# Fitting a minibinder to a Holophagaceae phosphatase domain

The target is a tyrosine specific protein phosphatases domain-containing protein from Holophagaceae.

Target sequence: MLPLALLLPPALVAPEAPRPVLVEPRPGLYVLNGAPTAEIYRLVKQRHITHVIDFRTDAELGPEGVLENERIQELGSVYMRYALAEAPPAPDFVSIRALLQGLPAGSRVLVHCATGNRAAAAICPWLVLDRGMALPAALETCRQAGMRVARTDEAVRTYLGGI

Starting binder: DLSEILEDISRDIRASFPPNSPRARQVEKHYEIIKNVIDNGDASDEAVVALLVLRVEAFYGASSGRERVRIYMEAYRRRAA

The two are predicted to dock like this:
Amino acid sequence: MLPLALLLPPALVAPEAPRPVLVEPRPGLYVLNGAPTAEIYRLVKQRHITHVIDFRTDAELGPEGVLENERIQELGSVYMRYALAEAPPAPDFVSIRALLQGLPAGSRVLVHCATGNRAAAAICPWLVLDRGMALPAALETCRQAGMRVARTDEAVRTYLGGI
Amino acid sequence: DLSEILEDISRDIRASFPPNSPRARQVEKHYEIIKNVIDNGDASDEAVVALLVLRVEAFYGASSGRERVRIYMEAYRRRAA
Repeated sequence: MLPLALLLPPALVAPEAPRPVLVEPRPGLYVLNGAPTAEIYRLVKQRHITHVIDFRTDAELGPEGVLENERIQELGSVYMRYALAEAPPAPDFVSIRALLQGLPAGSRVLVHCATGNRAAAAICPWLVLDRGMALPAALETCRQAGMRVARTDEAVRTYLGGI
Repeated sequence: DLSEILEDISRDIRASFPPNSPRARQVEKHYEIIKNVIDNGDASDEAVVALLVLRVEAFYGASSGRERVRIYMEAYRRRAA
């Protein structure tokens, strides 16, 4: 008779991460706090999202991640990917501000990354410099939206302090 | 200059996809955003170039989008000289 240990089932899969939370710091701009699971396609439809900005790097796109471009296009929305480091340099914040300012009137925008950290940080300088939010309020808003890594937070503050 | 470079890039991208395809529609929506950025007049040349790179990479899937944009910029400079 084989030892009972040889009949044990495969190792249990770790619990899935919590479902992402959609945060709306400004009317018509949404930050996904969490992983971009298939739930994002339901959210795009439900919230009438016109533009999706994905801040993941190429290395972060798994088999499902590489399909997002086509799936967003099939929903009738625009997909854009801007690969962003965890501590973004100033030129990236300048480019993201320009991108957000270039969106057509009436746009409804979803920004995400792999976790929400970079996505929340990416829009923070825009809230201050282009939408007139006070710096302490903008930092609190972005931290509540998912900005949680110290060096990411520091990169935002450094950019805004050097302006 | 950058407006001319946007038009040169756009002409080539449009020629690469069948009319009325989903990709062709995305091409025009990306063009609209970058055109708005240029027409607003507030963005630096560096920011516009970064968006042009993003566009080239979105439609060609190339990891060499900066090099492709640089080639367009050099071609424009030579015509303008």

The starting design, our first lead, rests on the target through its second and third helices. Binder Q26 and H30 hydrogen-bond to the backbone of a target strand at Y79, while binder N36 and N40 do so at target Q101 and G102, the end of a helix. Binder I33, V37 and L51 cover largely hydrophobic surface around target M80, A98 and L99.

All structures and outcomes here are computed, and none has been tested experimentally. Edits always refer to the binder.

## The target's strand edge and helix end

Problem: What does Q26->H do in the second helix?

Solution: It is predicted to be very damaging. Histidine still lies against target Q73 and V78 and bonds to the Y79 backbone, but loses the hydrogen bond to S77. Glutamine's flexible amide probably bridges these backbone groups better than a ring.

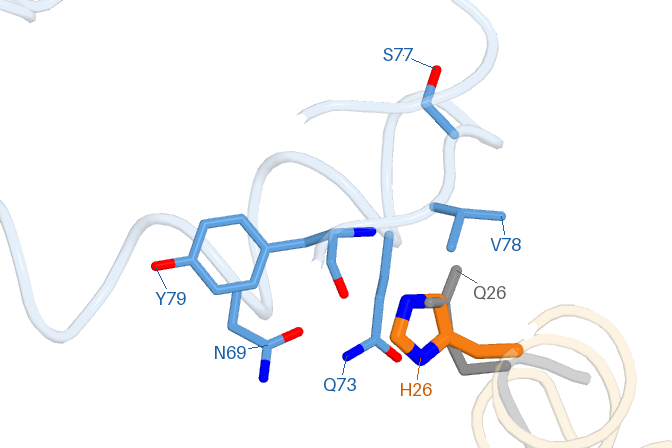
Q26->H near target Q73, S77, V78 and Y79, with the old side chain gray, the new one orange and target residues blue. These views use one predicted model apiece and draw its polar contacts as dashes; a bond that most other predictions lack is treated as absent in the text.

Problem: How does N36->F/A50->H fare?

Solution: The modelled interaction gets much weaker, and no reliable pose emerges. Phenylalanine cannot make the hydrogen bond from N36 to the target G102 backbone, and histidine adds bulk where A50 grazes target Y82 and S95. Either could be responsible.

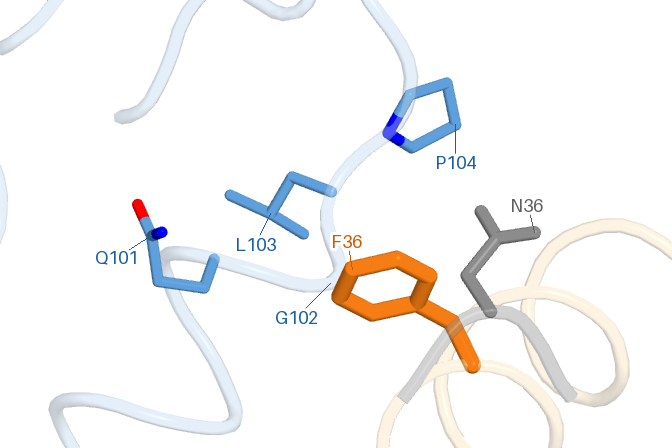
N36->F beside target Q101, G102, L103 and P104.

## The hydrophobic centre and its borders

Problem: What follows from L54->M in the third helix?

Solution: The modelled interaction gets stronger, and this design becomes the current lead. Methionine keeps leucine's contacts with target R81 and Y82 and also reaches M80 and L99, while binder A47 meets target V94. A longer, unbranched chain seems to fill this hydrophobic patch better.

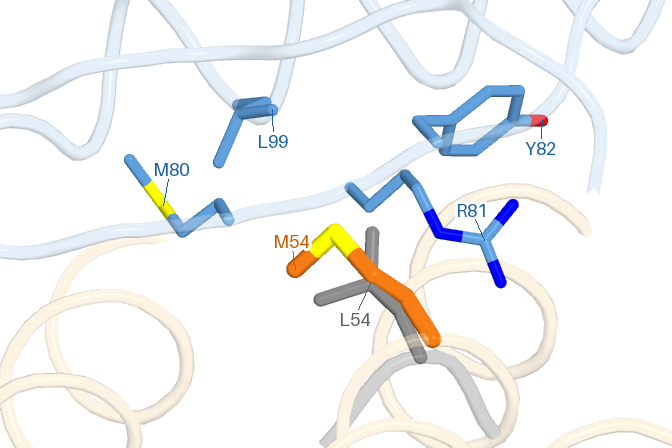
L54->M among target M80, R81, Y82 and L99.

Problem: How does I33->L/N40->F compare with the current lead?

Solution: The pair is predicted to be highly damaging. Leucine adds target L99 to the M80 and L103 contacts, but phenylalanine only brushes target Q101, whose backbone N40 bonds. Binder Q26 also loses its bond to target Y79. Lost hydrogen bonds may outweigh added packing.

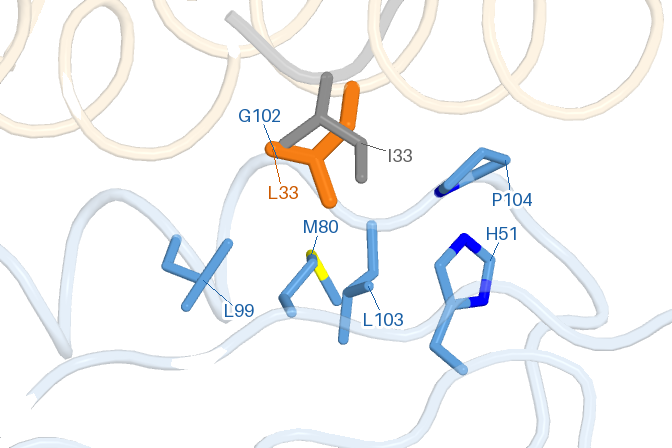
I33->L near target M80, L99 and L103.

Problem: What about I33->F alone?

Solution: The modelled interaction gets far weaker, with no dependable placement of the binder. Isoleucine fits against target M80 and L103, where an aromatic ring is probably too bulky.

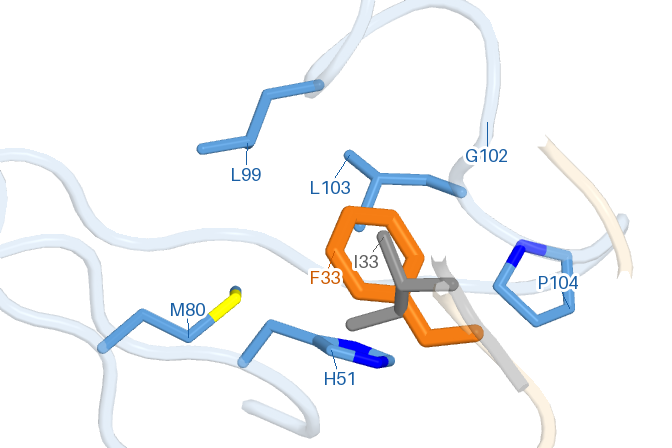
I33->F near target M80, L99 and L103.

Problem: What does K29->L do in the second helix?

Solution: It is predicted to be damaging. Both side chains rest on target V78, but binder Q26 loses its bond to target Y79 and binder M54 leaves target R81. Lysine's length or charged tip may suit this border better.

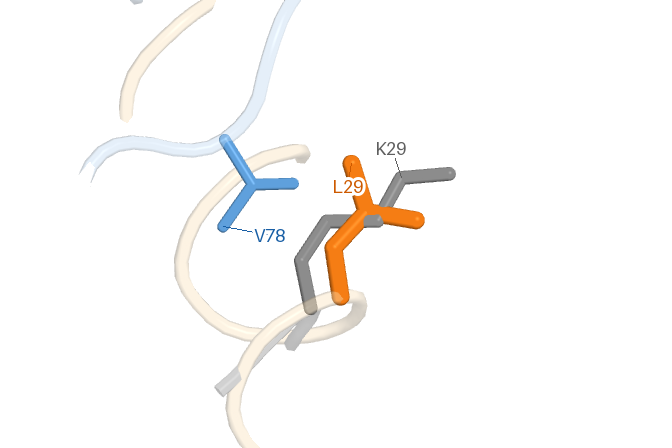
K29->L beside target V78.

Problem: What is the effect of A47->L/A62->L?

Solution: The modelled interaction gets considerably weaker. Binder L47 trades target V94 for Y82, S95 and A98, while L62, in a loop, loses alanine's faint contact with target D58 and R81. Despite new bonds elsewhere, the Q26 bond to target Y79 and H30 packing on target M80 disappear, suggesting that added bulk shifts the binder.

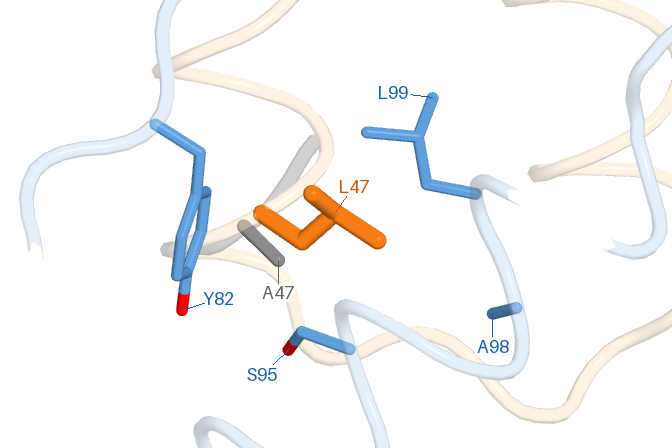
A47->L near target Y82, S95 and A98, with the old binder overlaid on the new pose.

Problem: How does I33->N/A47->Q turn out?

Solution: It is predicted to be severely damaging, and the pose becomes uncertain. Polar amides replace side chains touching target M80, L103 and V94. Burying them on hydrophobic surface is plausibly costly, though their separate effects are unknown.

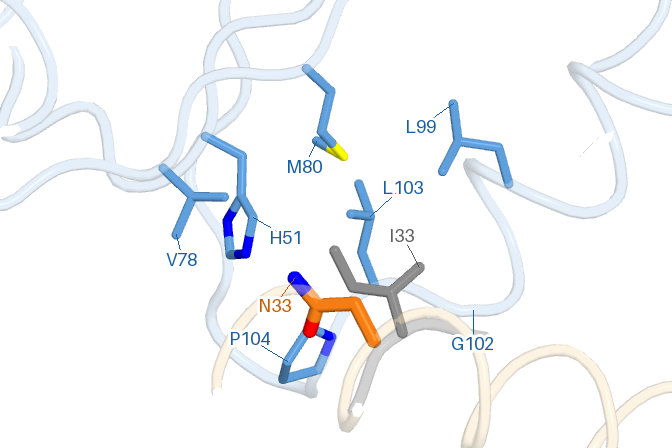
I33->N near target M80 and L103, with the variant overlaid on the earlier design's pose.

Problem: What happens with L51->V in the third helix?

Solution: The modelled interaction gets much weaker. Valine keeps target L99 but falls short of A98. Binder H30 slides from target M80 to V78, and binder Q26 loses its Y79 bond, so leucine's reach may help seat the whole interface.

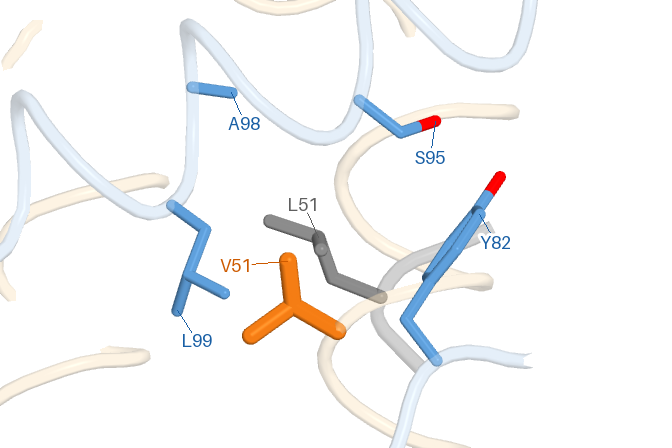
L51->V near target A98 and L99.

Problem: What does K29->R do?

Solution: It is predicted to be tolerated, with little change, and the current lead keeps K29. Arginine rests on target V78 as lysine does. Since leucine also touches V78 yet fares worse, a long, positive side chain seems preferred.

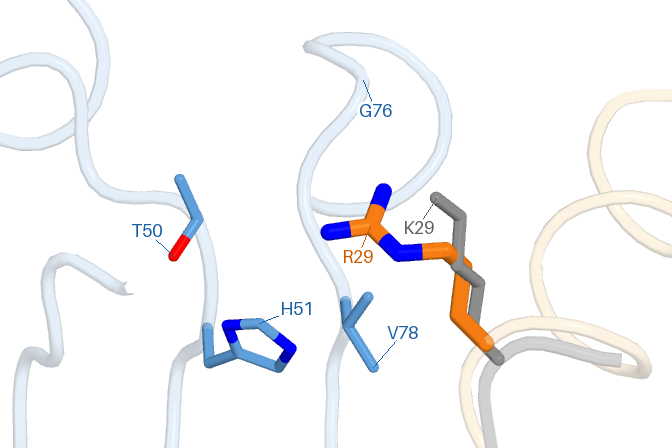
K29->R near target H51, G76 and V78.

Problem: How does I33->V/A47->G fare?

Solution: These edits are predicted to be strongly damaging. Valine keeps target L103 but loses M80, while glycine gives up target V94 and only skims S95. Both remove packing, and glycine may also loosen its helix.

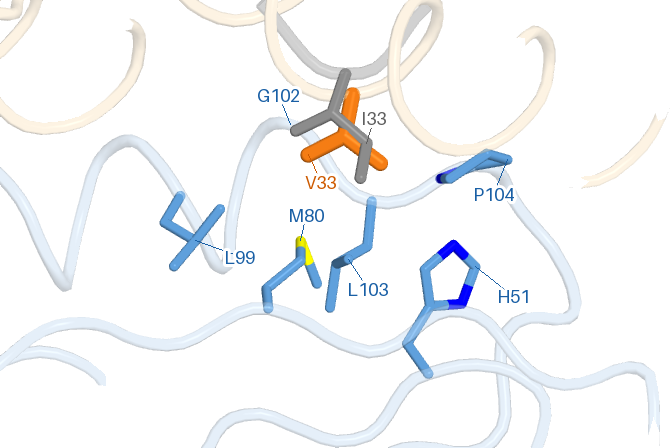
I33->V near target M80 and L103.

## Polar contacts around the rim

Problem: What follows from H30->F/E32->S?

Solution: The modelled interaction gets far weaker, leaving no trustworthy pose. Phenylalanine cannot reproduce histidine's hydrogen bond to the target Y79 backbone, and serine may be too short to reach target P104 as glutamate does. Either loss could matter.

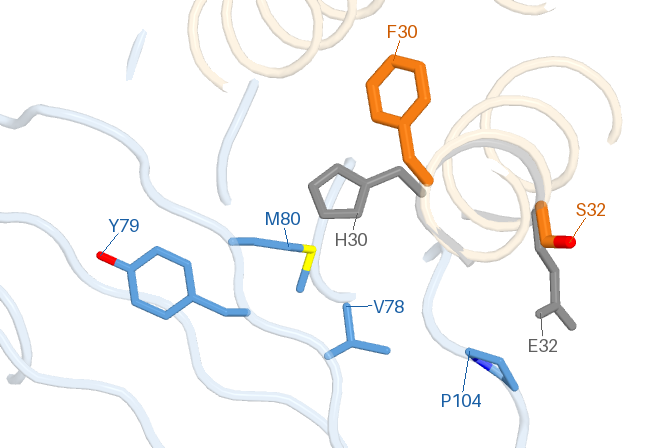
H30->F/E32->S near target Y79, M80 and P104.

Problem: What about Q26->Y/V37->S?

Solution: The combination is predicted to be very damaging, and the binder finds no convincing position. Tyrosine, like histidine earlier, probably cannot match glutamine's bonds to target S77 and Y79. Serine also removes the hydrophobic group resting on target A98, so the cause is unresolved.

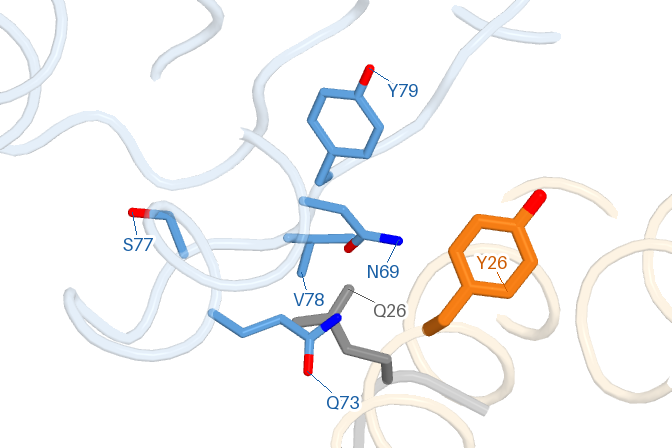
Q26->Y near target S77, V78 and Y79, with the variant overlaid on the earlier design's pose.

Problem: What is the effect of A50->D/A62->S?

Solution: The pair is predicted to be advantageous and joins M54 in the current lead. Where the alanines make only glancing contact, binder D50 hydrogen-bonds to target S95 and binder S62 to target D58. These bonds apparently outweigh the like charge of target D92 near D50 and lost packing on target R81, P91 and V94. Neither edit can be credited alone.

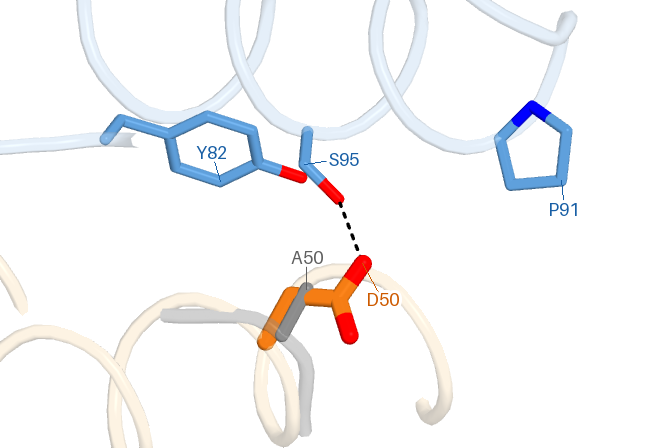
A50->D near target Y82, P91 and S95.

Problem: What does R23->L do in the second helix?

Solution: The modelled interaction gets much weaker. Leucine settles against target Q73, which arginine hardly reaches, but binder Q26 loses its bonds to target S77 and Y79 and its contact with V78. New contacts, including binder K29 bonding to target G76, apparently fail to compensate.

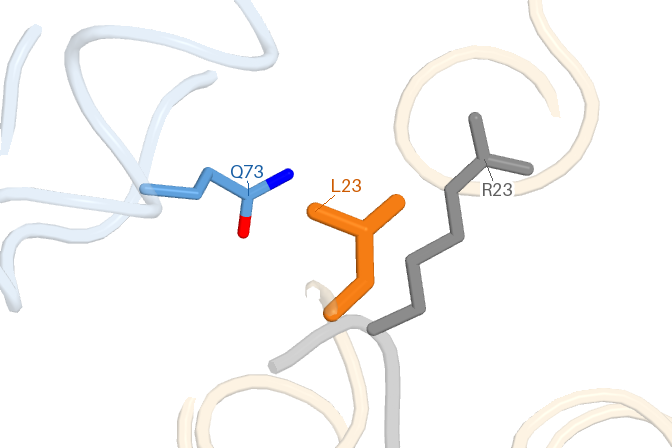
R23->L beside target Q73.

## What this target wants

The best design carries L54->M/A50->D/A62->S. Its interface is confidently modelled, and its predicted interaction is much stronger than the starting design's.

Final binder: DLSEILEDISRDIRASFPPNSPRARQVEKHYEIIKNVIDNGDASDEAVVDLLVMRVEAFYGSSSGRERVRIYMEAYRRRAA

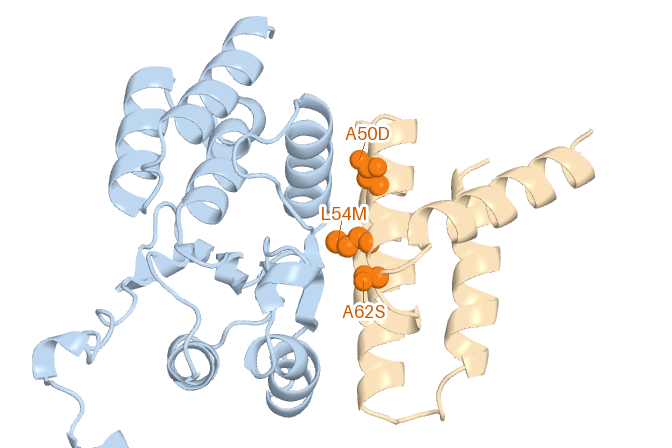
The final complex, with the target pale blue, the binder pale orange and side chains differing from the start as orange spheres.

The predictions favor a closely fitted aliphatic centre: binder I33 against target M80 and L103, L51 against target A98 and L99, and the flexible M54 reaching target M80, Y82 and L99.

Around it, they favor polar side chains that bond to the target backbone, most clearly binder Q26 at target S77 and Y79. Binder H30, N36 and N40 play similar roles, although they are only tested in paired edits. Lysine or arginine suits binder position 29, and the small polar pair D50 and S62 adds bonds to target S95 and D58.

The predictions discourage rings at binder positions 26 and 33, valine at 51, and leucine at 23 or 29. Extra contact counts for little in these models when it comes with the loss of Q26's hold on the target strand.